Client: What stands out on this target is a tyrosine in one of its strands, a broad aromatic ring on a stretch of chain whose backbone a binder can also pair with. The protein is an HTH LytTR-type domain-containing protein from Kordia, and LytTR domains are typically DNA-binding modules of bacterial regulators. I have two sequences, and the binder is a nanobody.

Target: MKIKRETKSYRQGVLNSDKHIRLGAKHKGAYILKENINYIEANECYTWFHLINGKRFLSCKPIGYYEDELSGNGFLRIHRSYLINLSNLKLYERKYRLVHLKGEITLPVSYRKNNTFSKYLQSA
Starting binder: QVQLQESGGGLEQPGGSLRLSCATSGVSGTIFQIGWYRQAPGKQRELVATFIGIFSIKYADFVEGRFTISRDNAKNTVYLQMNGLRPEDTAVYYCHALALGDESGRVSEYWGQGTQVTVSS

Structure prediction before any mutation:
């Protein structure tokens, strides 16, 4: 996926922040459409962004930062290591605390979050 | 089986307003995402506005504050209030829902039949 950094009618940092999230180096950051993100994974002090097409991007910020930034965009923390894009949910196996996302991705829901997650889906 | 029935489309002048309705019925599971997409002739279907989960609402950039999504849970209906209509808003508008099966845990995707919105020049 190619990501535009700038057009003649726009300058750096003018891309719609409601639809995009900036990752990577300050002066060469990549802009990723939030809708293309499948799930987000904690990796020590870094964070992986896994896209629907299988591509991934690494960020130097912790997952909690992105949980806050993306809370209004349908991303939900299901595990200490995982933040998922709810729009990509295919199957939720409550008994086994597993979610299945687009691209044949299976992720655990933590014991503590399972009841809250189930309730969130049922209240919508 | 979830059914989605759109209504409220029609012909309008630029700057005018329309309110679309999407009535839902036949719920055997829980709808956790519901909203509106549109498709103009020769273009791909694109998001307009949607509820995601309990409290999140997402609008497409082209909405530019002109449209408002709302819901009336007592009537099982989701609305799209469309103000400041432009000719480029001409499209078939589809209701779209994702529902979680109570027992199966499977997510099912539902589309309505669509309602035509036409904004004359």
């Amino acid at each position: 996926m190619k990501i535009k950094r700038e057009t003649k009618s726009y300058r750096q940092g003018v891309l719609n922040s409601d639809k995009h999230i900036r990752l990577g180096a300050k002066h060469k950051g990549a802009y990723i459409l939030k809708e293309n993100i499948n799930y987000i994974e904690a990796n020590e002090c870094y964070t992986w962004f896994h896209l629907i097409n299988g591509k991934r991007f690494l960020s130097c910020k912790p997952i909690g930062y992105y949980e806050d930034e993306l809370s209004g965009n349908g991303f939900l923390r299901i595990h200490r290591s995982y933040l998922i894009n709810l729009s990509n949910l295919k199957l939720y196996e409550r008994k086994y605390r597993l979610v299945h996302l687009k691209g044949e991705i299976t992720l655990p829901v933590s014991y503590r979050k399972n009841n809250t997650f189930s309730k969130y889906l049922q209240s919508a | 089986q979830v059914q989605l029935q759109e209504s409220g489309g029609g012909l309008e002048q630029p700057g005018g307003s329309l309110r679309l309705s999407c009535a839902t019925s036949g719920v055997s599971g829980t709808i956790f995402q519901i909203g509106w997409y549109r498709q103009a002739p020769g273009k791909q279907r694109e998001l307009v506005a949607t509820f995601i989960g309990i409290f999140s609402i997402k609008y497409a950039d082209f909405v530019e504050g002109r449209f408002t999504i709302s819901r009336d849970n007592a009537k099982n209906t989701v609305y799209l209030q469309m103000n400041g209509l432009r000719p480029e808003d001409t499209a078939v508008y589809y209701c779209h829902a994702l529902a979680l099966g109570d027992e199966s845990g499977r997510v099912s995707e539902y589309w309505g039949q669509g309602t035509q919105v036409t904004v004359s020049s």

Client: Where does the starting design sit?

Consultant: All structures and binding outcomes here are computed, from a prediction model's scoring of the interface; none is measured. Numbering simply runs along each chain. The tyrosine is target Tyr92. Binder Gly105, in CDR3, pairs with it backbone to backbone, and binder Val107 does the same with target Lys90. Around that strand, binder Leu100 packs on target Tyr92 and Leu121, and binder Phe32 on target Leu86 and Leu121. CDR2 reaches toward target Gly74 and Tyr120, while binder Asp61 forms a salt bridge with target Lys19. This design is the first incumbent.

Client: Start at the tyrosine, then. Binder Gly105 has no side chain and meets target Tyr92 through its backbone alone. Does p.Gly105Trp retain, exceed or fall short of the incumbent's binding?

Consultant: It falls far short of it, by prediction, so the incumbent stays. The model finds no placement it can trust, which leaves no new contacts to read. A likely reason is size: tryptophan puts a large ring where glycine has none, right beside the backbone pairing.

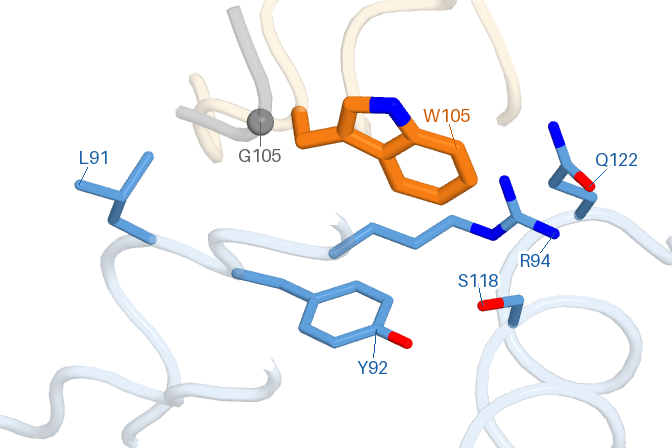
Binder p.Gly105Trp near target Tyr92 and Arg94, with the old side chain in gray, the new one in orange and the target in blue. In every panel, a dashed line is a polar contact in that particular model; the text follows the consensus of the predictions, so the two can differ.

Client: The next step is also in CDR3, where binder Leu98 packs on target Ser87. If we make p.Leu98Phe, do we lose affinity?

Consultant: Yes, predicted affinity drops heavily, and the incumbent is unchanged. Again the modelled complex is too uncertain to give contacts for Phe98. Both side chains are hydrophobic, so the difference may be one of bulk, with the larger aromatic ring fitting poorly beside a small serine.

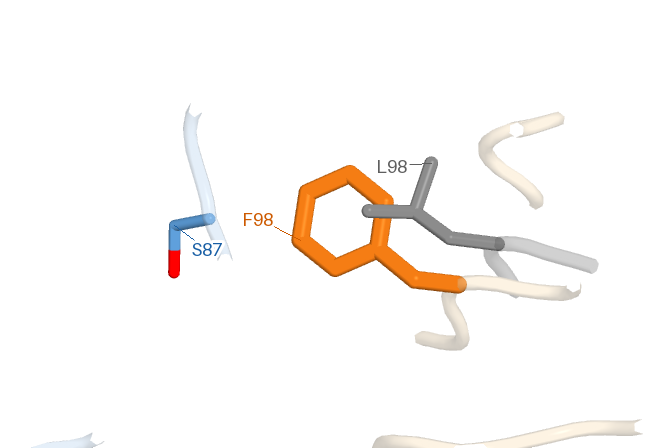
Binder p.Leu98Phe beside target Ser87.

Client: Binder Val107 packs on target Leu89 and Lys90 and pairs with Lys90 through the backbone. Is p.Val107Tyr likely to hurt the interaction with the target?

Consultant: Yes, the prediction is that it hurts it severely, so Val107 remains. No dependable pose emerges for the variant. Tyrosine is much larger than valine, and that extra bulk probably disturbs a closely paired stretch.

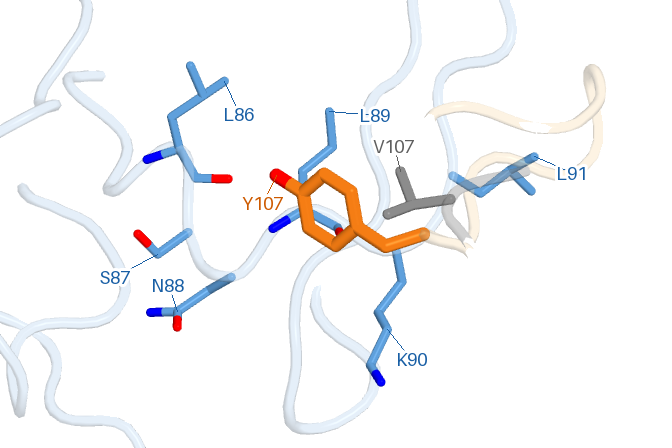
Binder p.Val107Tyr, laid onto the earlier design's pose, near target Leu89 and Lys90.

Client: Now CDR1. Binder Thr30 packs on target Gln122. What's the verdict on p.Thr30His?

Consultant: Neutral: predicted binding is about the same, and the incumbent keeps Thr30. His30 still packs on target Gln122. Both residues are polar, which may be why a polar glutamine accepts either one.

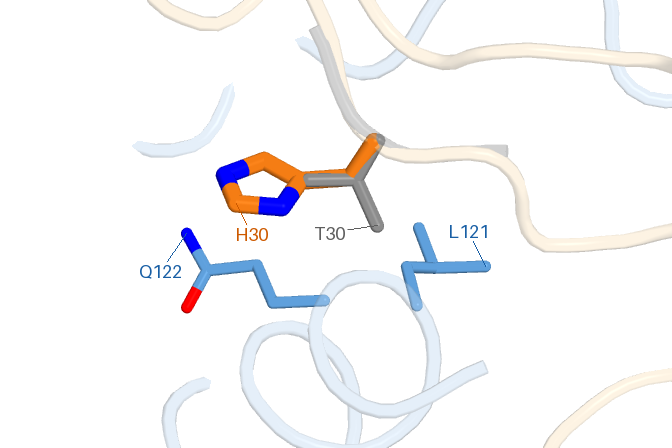
Binder p.Thr30His against target Gln122, with target Leu121 nearby.

Client: The following step joins two substitutions in CDR2, p.Ile54Leu and p.Phe55Asp. Binder Ile54 packs on target Tyr120, and Phe55 only grazes that same tyrosine. Does the pair retain, exceed or fall short of the incumbent's binding?

Consultant: It exceeds it by a plain margin, as predicted, and the double variant becomes the incumbent. Leu54 now packs on target Ser123 as well as Tyr120, while Asp55 has only slight contact with Tyr120. Elsewhere, the side chain of binder Arg71 gains a hydrogen bond to the backbone of target Ala124. Swapping a little-used hydrophobic ring for a charged, water-friendly residue may help, but the two changes come together and the credit can't be divided.

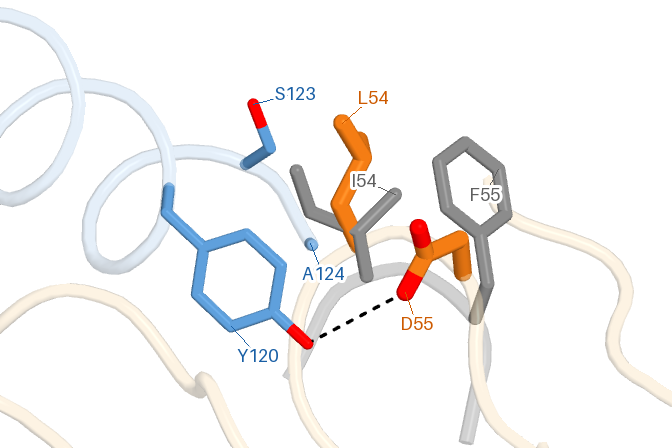
Binder p.Ile54Leu and p.Phe55Asp near target Tyr120, Ser123 and Ala124.

Client: Back to the target's tyrosine. Binder Leu100 packs on target Tyr92 and Leu121. If we make p.Leu100Asp, do we lose affinity?

Consultant: Yes, and the predicted loss is large, so the incumbent still carries Leu100. The model gives no reliable pose for Asp100. The probable reason is polarity: a negative charge is a poor replacement for a hydrophobic side chain resting on a leucine and an aromatic ring.

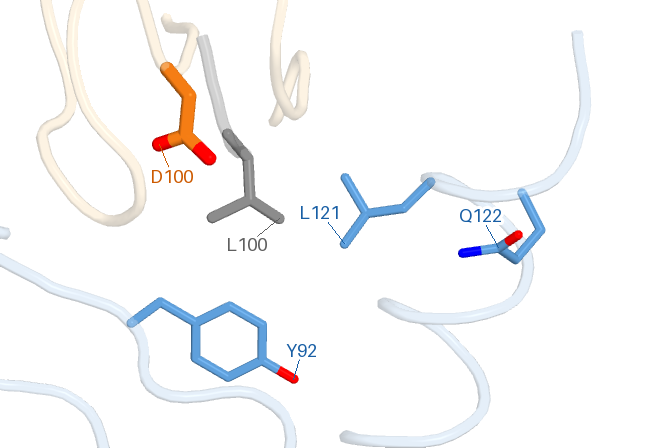
Binder p.Leu100Asp near target Tyr92 and Leu121.

Client: Binder Gln33, in CDR1, makes a hydrogen bond to target Ser87. Is p.Gln33Ile likely to hurt the interaction?

Consultant: No, it should help: predicted binding is plainly better, and Ile33 joins the incumbent. The hydrogen bond to Ser87 goes, and Ile33 packs on target Leu86 instead. The whole pose shifts too, losing the packing of binder Leu54 on target Tyr120 and the hydrogen bond from Arg71 to Ala124. One hydrophobic side chain against another may outweigh those losses, though the shift makes this tentative.

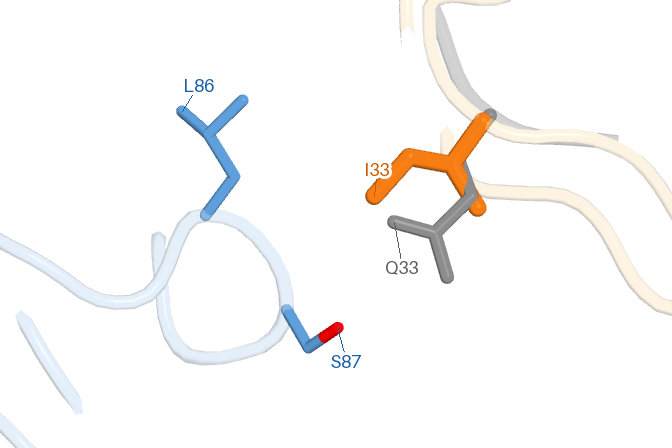
Binder p.Gln33Ile near target Leu86 and Ser87.

Client: Tryptophan is very large for position 105, so try something smaller. Binder Gly105 still pairs with the backbone of target Tyr92. What's the verdict on p.Gly105Asp?

Consultant: Unfavourable, with far weaker predicted binding, so glycine stays in the incumbent. The modelled pose can't be relied on, and no contacts can be assigned to Asp105. As with tryptophan, adding any side chain at this spot may be the difficulty.

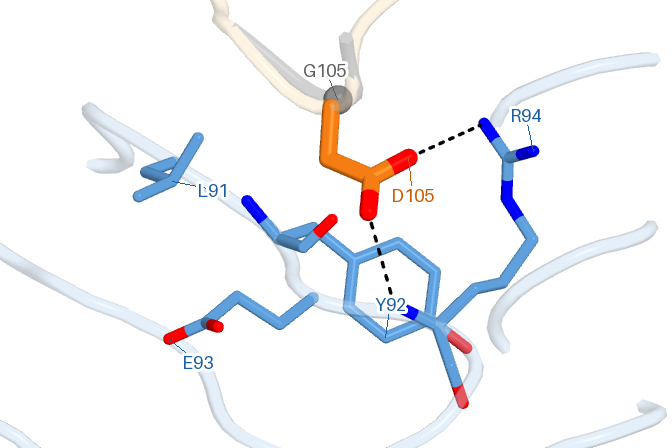
Binder p.Gly105Asp near target Tyr92 and Arg94.

Client: Then a step with an uncharged residue there, plus a change in CDR2: p.Leu54Val and p.Gly105Asn together. Binder Leu54 now packs on target Ser123, and Gly105 keeps its backbone pairing with Tyr92. Does this retain, exceed or fall short of the incumbent's binding?

Consultant: It falls short of it, plainly though not drastically, in the prediction. The incumbent keeps Leu54 and Gly105. Val54 packs on target Tyr120 as well as Ser123, and Asn105 preserves the backbone pairing, so the listed contacts don't explain the loss. Nor can it be pinned on either substitution.

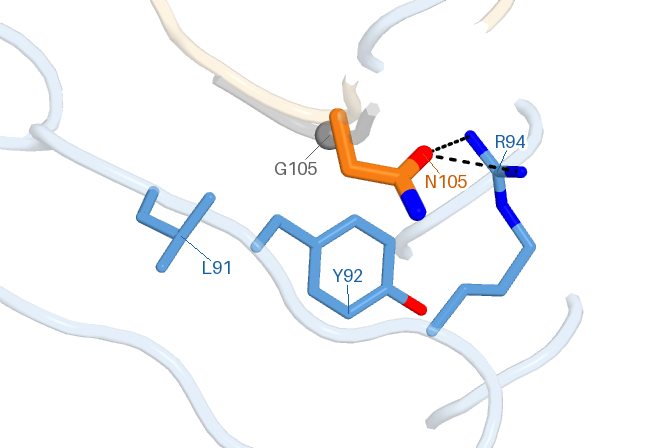
Binder p.Gly105Asn near target Tyr92 and Arg94.

Client: What about aspartate at 105 with a reshaped neighbour, p.Leu100Ile plus p.Gly105Asp? Leu100 packs on target Tyr92 and Leu121, and Gly105 pairs with the Tyr92 backbone. If we make both, do we lose affinity?

Consultant: Yes, by a wide margin in the prediction, and the incumbent stands. Yet the contacts look rich. Ile100 still packs on Tyr92 and Leu121, and Asp105 keeps the backbone pairing, packs on Tyr92, and forms a salt bridge with target Arg94 and a hydrogen bond to that arginine's backbone. Nothing in that list accounts for the result. Aspartate at 105 also does badly alone, but what Ile100 contributes is unknown.

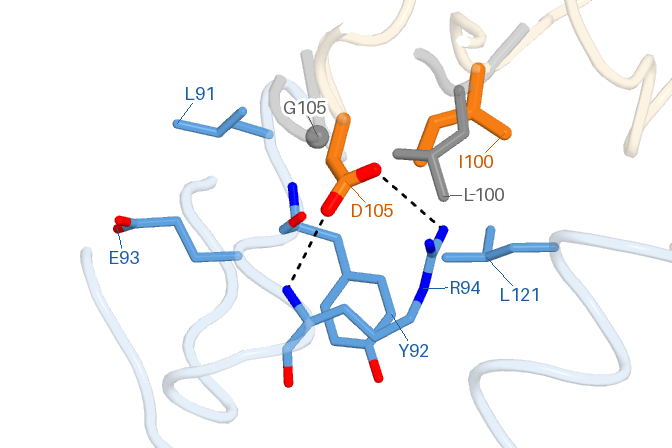
Binder p.Leu100Ile and p.Gly105Asp near target Tyr92, Arg94 and Leu121.

Client: Another glycine, then. Binder Gly53, in CDR2, lies just within reach of target Tyr120, Ser123 and Ala124. Is p.Gly53Asn likely to hurt the interaction?

Consultant: Yes, it likely hurts it: predicted binding is plainly weaker, and Gly53 stays in the incumbent. Asn53 does gain a hydrogen bond to target Tyr120 and packs on it, and binder Leu54 picks up packing on Ala124. The added contacts leave the loss unexplained, a reminder that more contacts need not mean a better predicted interface.

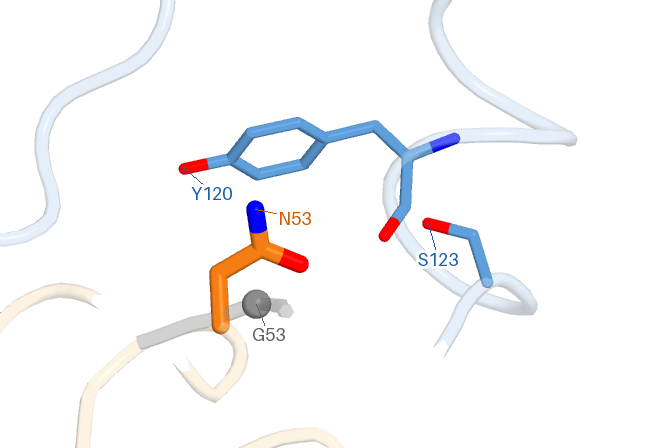
Binder p.Gly53Asn near target Tyr120 and Ser123.

Client: The next step pairs p.Phe32Leu with p.Tyr59Ser. In the incumbent, binder Phe32 packs on target Leu121, and Tyr59 makes only marginal contact with target Asp18. What's the verdict?

Consultant: Unfavourable, with far weaker predicted binding, so both aromatic residues remain in the incumbent. Leu32 still packs on Leu121, but Ser59 has no lasting contact with the target. The pose shifts: binder Thr30 gains packing on Leu121 and Ile33 on Ser87, while Lys58 loses its hydrogen bond to target Asn73 and Asp61 its packing on Asp18. Losing two aromatic rings may weaken the fit, but which one matters more can't be told.

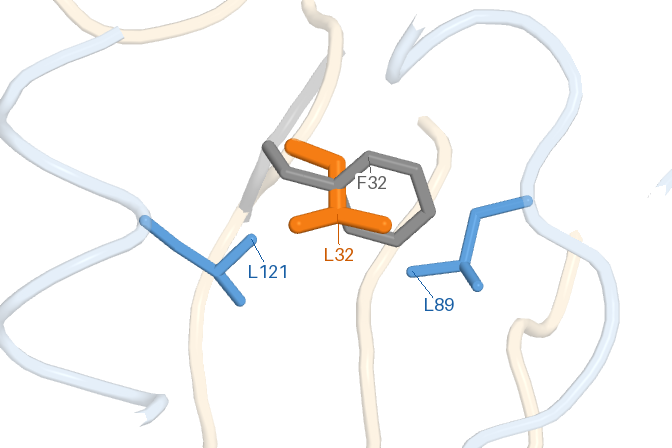
Binder p.Phe32Leu near target Leu89 and Leu121, with the old binder laid onto the new pose.

Client: Return to CDR2, where binder Leu54 packs on target Ser123. Does p.Leu54Ile retain, exceed or fall short of the incumbent's binding?

Consultant: It retains it, on prediction, and the incumbent keeps Leu54. Ile54 also packs on Ser123, and binder Asp55 gains a hydrogen bond to target Tyr120. Leucine and isoleucine are equal in size and both hydrophobic, which probably explains the tie.

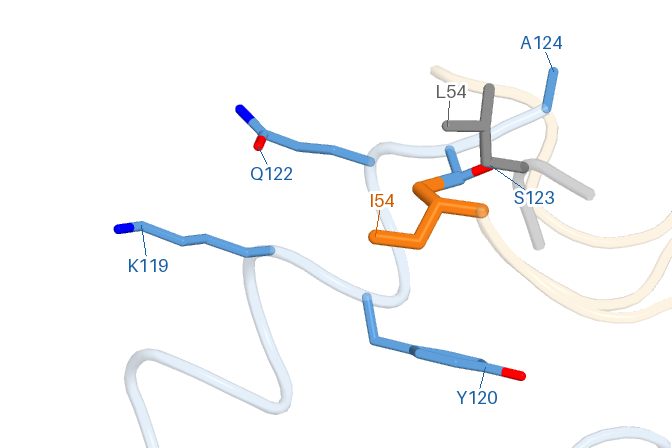
Binder p.Leu54Ile near target Tyr120 and Ser123.

Client: And binder Val107, which packs on target Leu89 and Lys90 and pairs with the Lys90 backbone? If we make p.Val107Pro, do we lose affinity?

Consultant: Yes, the predicted loss is large, and valine holds its place in the incumbent. There is no trustworthy pose for Pro107. Proline's ring restricts the backbone and limits its hydrogen bonding, so it is probably a poor choice in a paired stretch.

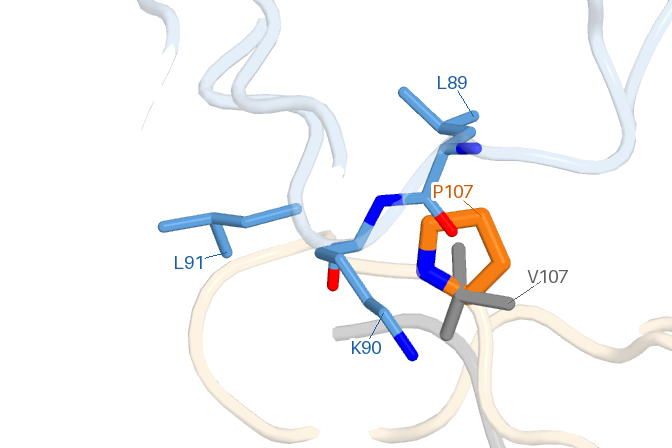
Binder p.Val107Pro, laid onto the earlier design's pose, near target Leu89 and Lys90.

Client: Position 54 again, where binder Leu54 packs on target Ser123. Is p.Leu54Met likely to hurt the interaction?

Consultant: No, the interaction probably stays the same, so the incumbent is not replaced. Met54 packs on Ser123 just as leucine does. It is another hydrophobic side chain of similar size, which fits the even result.

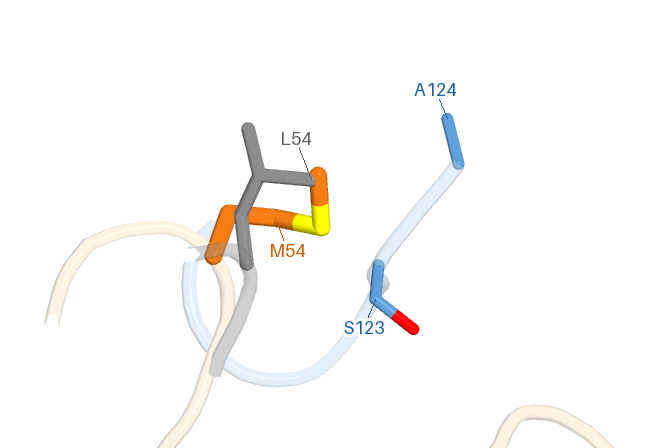
Binder p.Leu54Met near target Ser123 and Ala124.

Client: A harsher step combines p.Leu54Pro with p.Arg106Ala. Binder Leu54 packs on target Ser123, and Arg106 packs on target Leu91. What's the verdict?

Consultant: Unfavourable, with plainly weaker predicted binding; the incumbent keeps both residues. Pro54 packs on target Tyr120 and Ser123, whereas Ala106 makes only faint contact with Lys90 and Leu91. Cutting arginine down to alanine removes most of a long side chain, which may cost packing, but proline could be equally to blame.

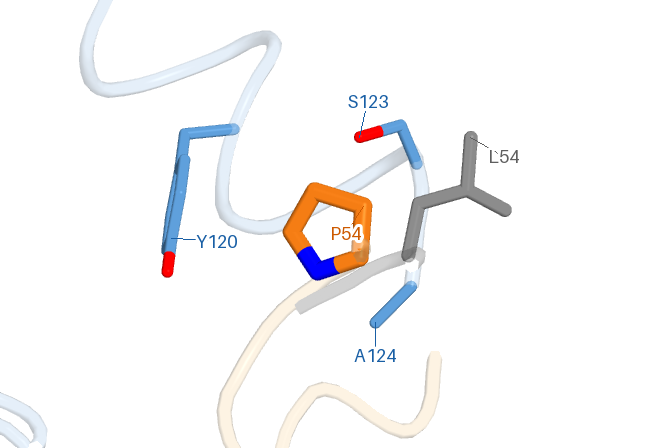
Binder p.Leu54Pro near target Tyr120 and Ser123.

Client: Binder Ile52, also in CDR2, packs on target Asn73 and Gly74. Does p.Ile52Tyr retain, exceed or fall short of the incumbent's binding?

Consultant: It exceeds it plainly, by prediction, and becomes the incumbent. Tyr52 packs on target Gly72, Asn73 and Gly74, and its backbone hydrogen-bonds to target Tyr120. The larger aromatic side chain probably helps by covering more of that glycine-flanked loop.

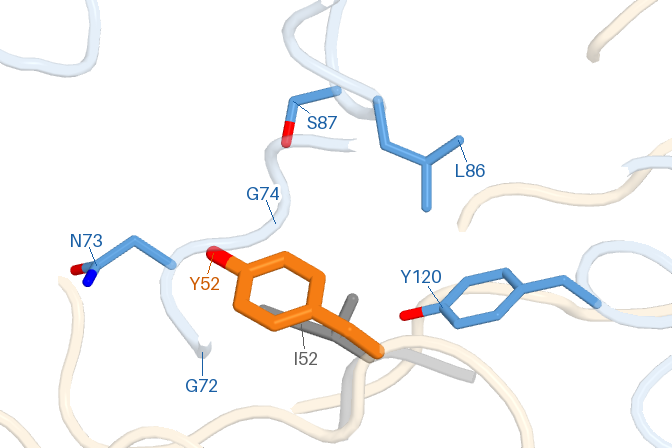
Binder p.Ile52Tyr near target Gly72, Asn73, Gly74 and Tyr120.

Client: That is the last step. Which design stands as best overall?

Consultant: The one carrying p.Gln33Ile, p.Ile52Tyr, p.Ile54Leu and p.Phe55Asp. It is predicted to bind far better than the start, with a confidently modelled interface, though whether it really binds is unknown.

Final binder: QVQLQESGGGLEQPGGSLRLSCATSGVSGTIFIIGWYRQAPGKQRELVATFYGLDSIKYADFVEGRFTISRDNAKNTVYLQMNGLRPEDTAVYYCHALALGDESGRVSEYWGQGTQVTVSS

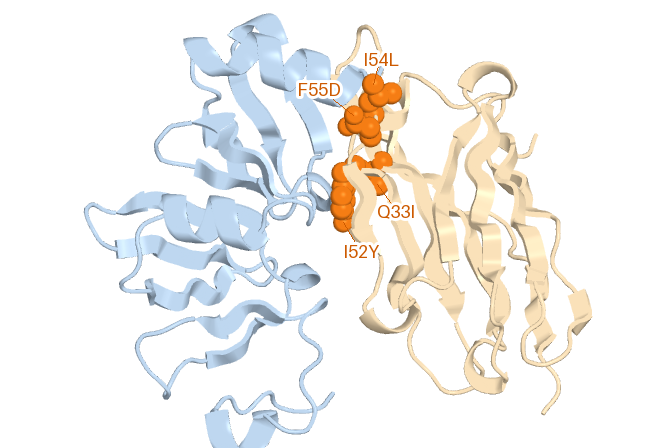
The whole final complex, with the target in pale blue, the binder in pale orange and the side chains that differ from the start as orange spheres.

Client: So what does this target want from a binder?

Consultant: The predictions favor a CDR3 that pairs closely with the target strand from Lys90 to Tyr92. Position 105 should stay glycine: tryptophan and aspartate each fail badly alone, and asparagine does worse in company with another change. Position 107 favors valine over bulky tyrosine or rigid proline. Leucine suits position 98 better than phenylalanine, and position 100 needs a hydrophobic side chain rather than aspartate, with isoleucine unresolved.

In CDR1, isoleucine at 33 is favored over glutamine, facing target Leu86. Phe32 is worth keeping, though its one test also removes Tyr59. Position 30 tolerates threonine or histidine.

In CDR2, a broad aromatic at 52 suits the loop from Gly72 to Gly74, and glycine is preferred at 53. Position 54 accepts leucine, isoleucine or methionine about equally; valine and proline appear only in weaker pairs, so their own effect is open. Asp55 arrives alongside Leu54, so its share is uncertain.

Charge matters at the edges. In the final model, binder Glu46 forms a salt bridge with target Lys19, and Asp61 hydrogen-bonds with target Ser17 and Asp18, despite sitting near Asp18's like charge. Neither residue is tested, so keeping them is caution rather than a lesson. Above all, avoid crowding the paired strand, avoid placing charge against Tyr92 and Leu121, and don't judge a substitution by its contacts alone.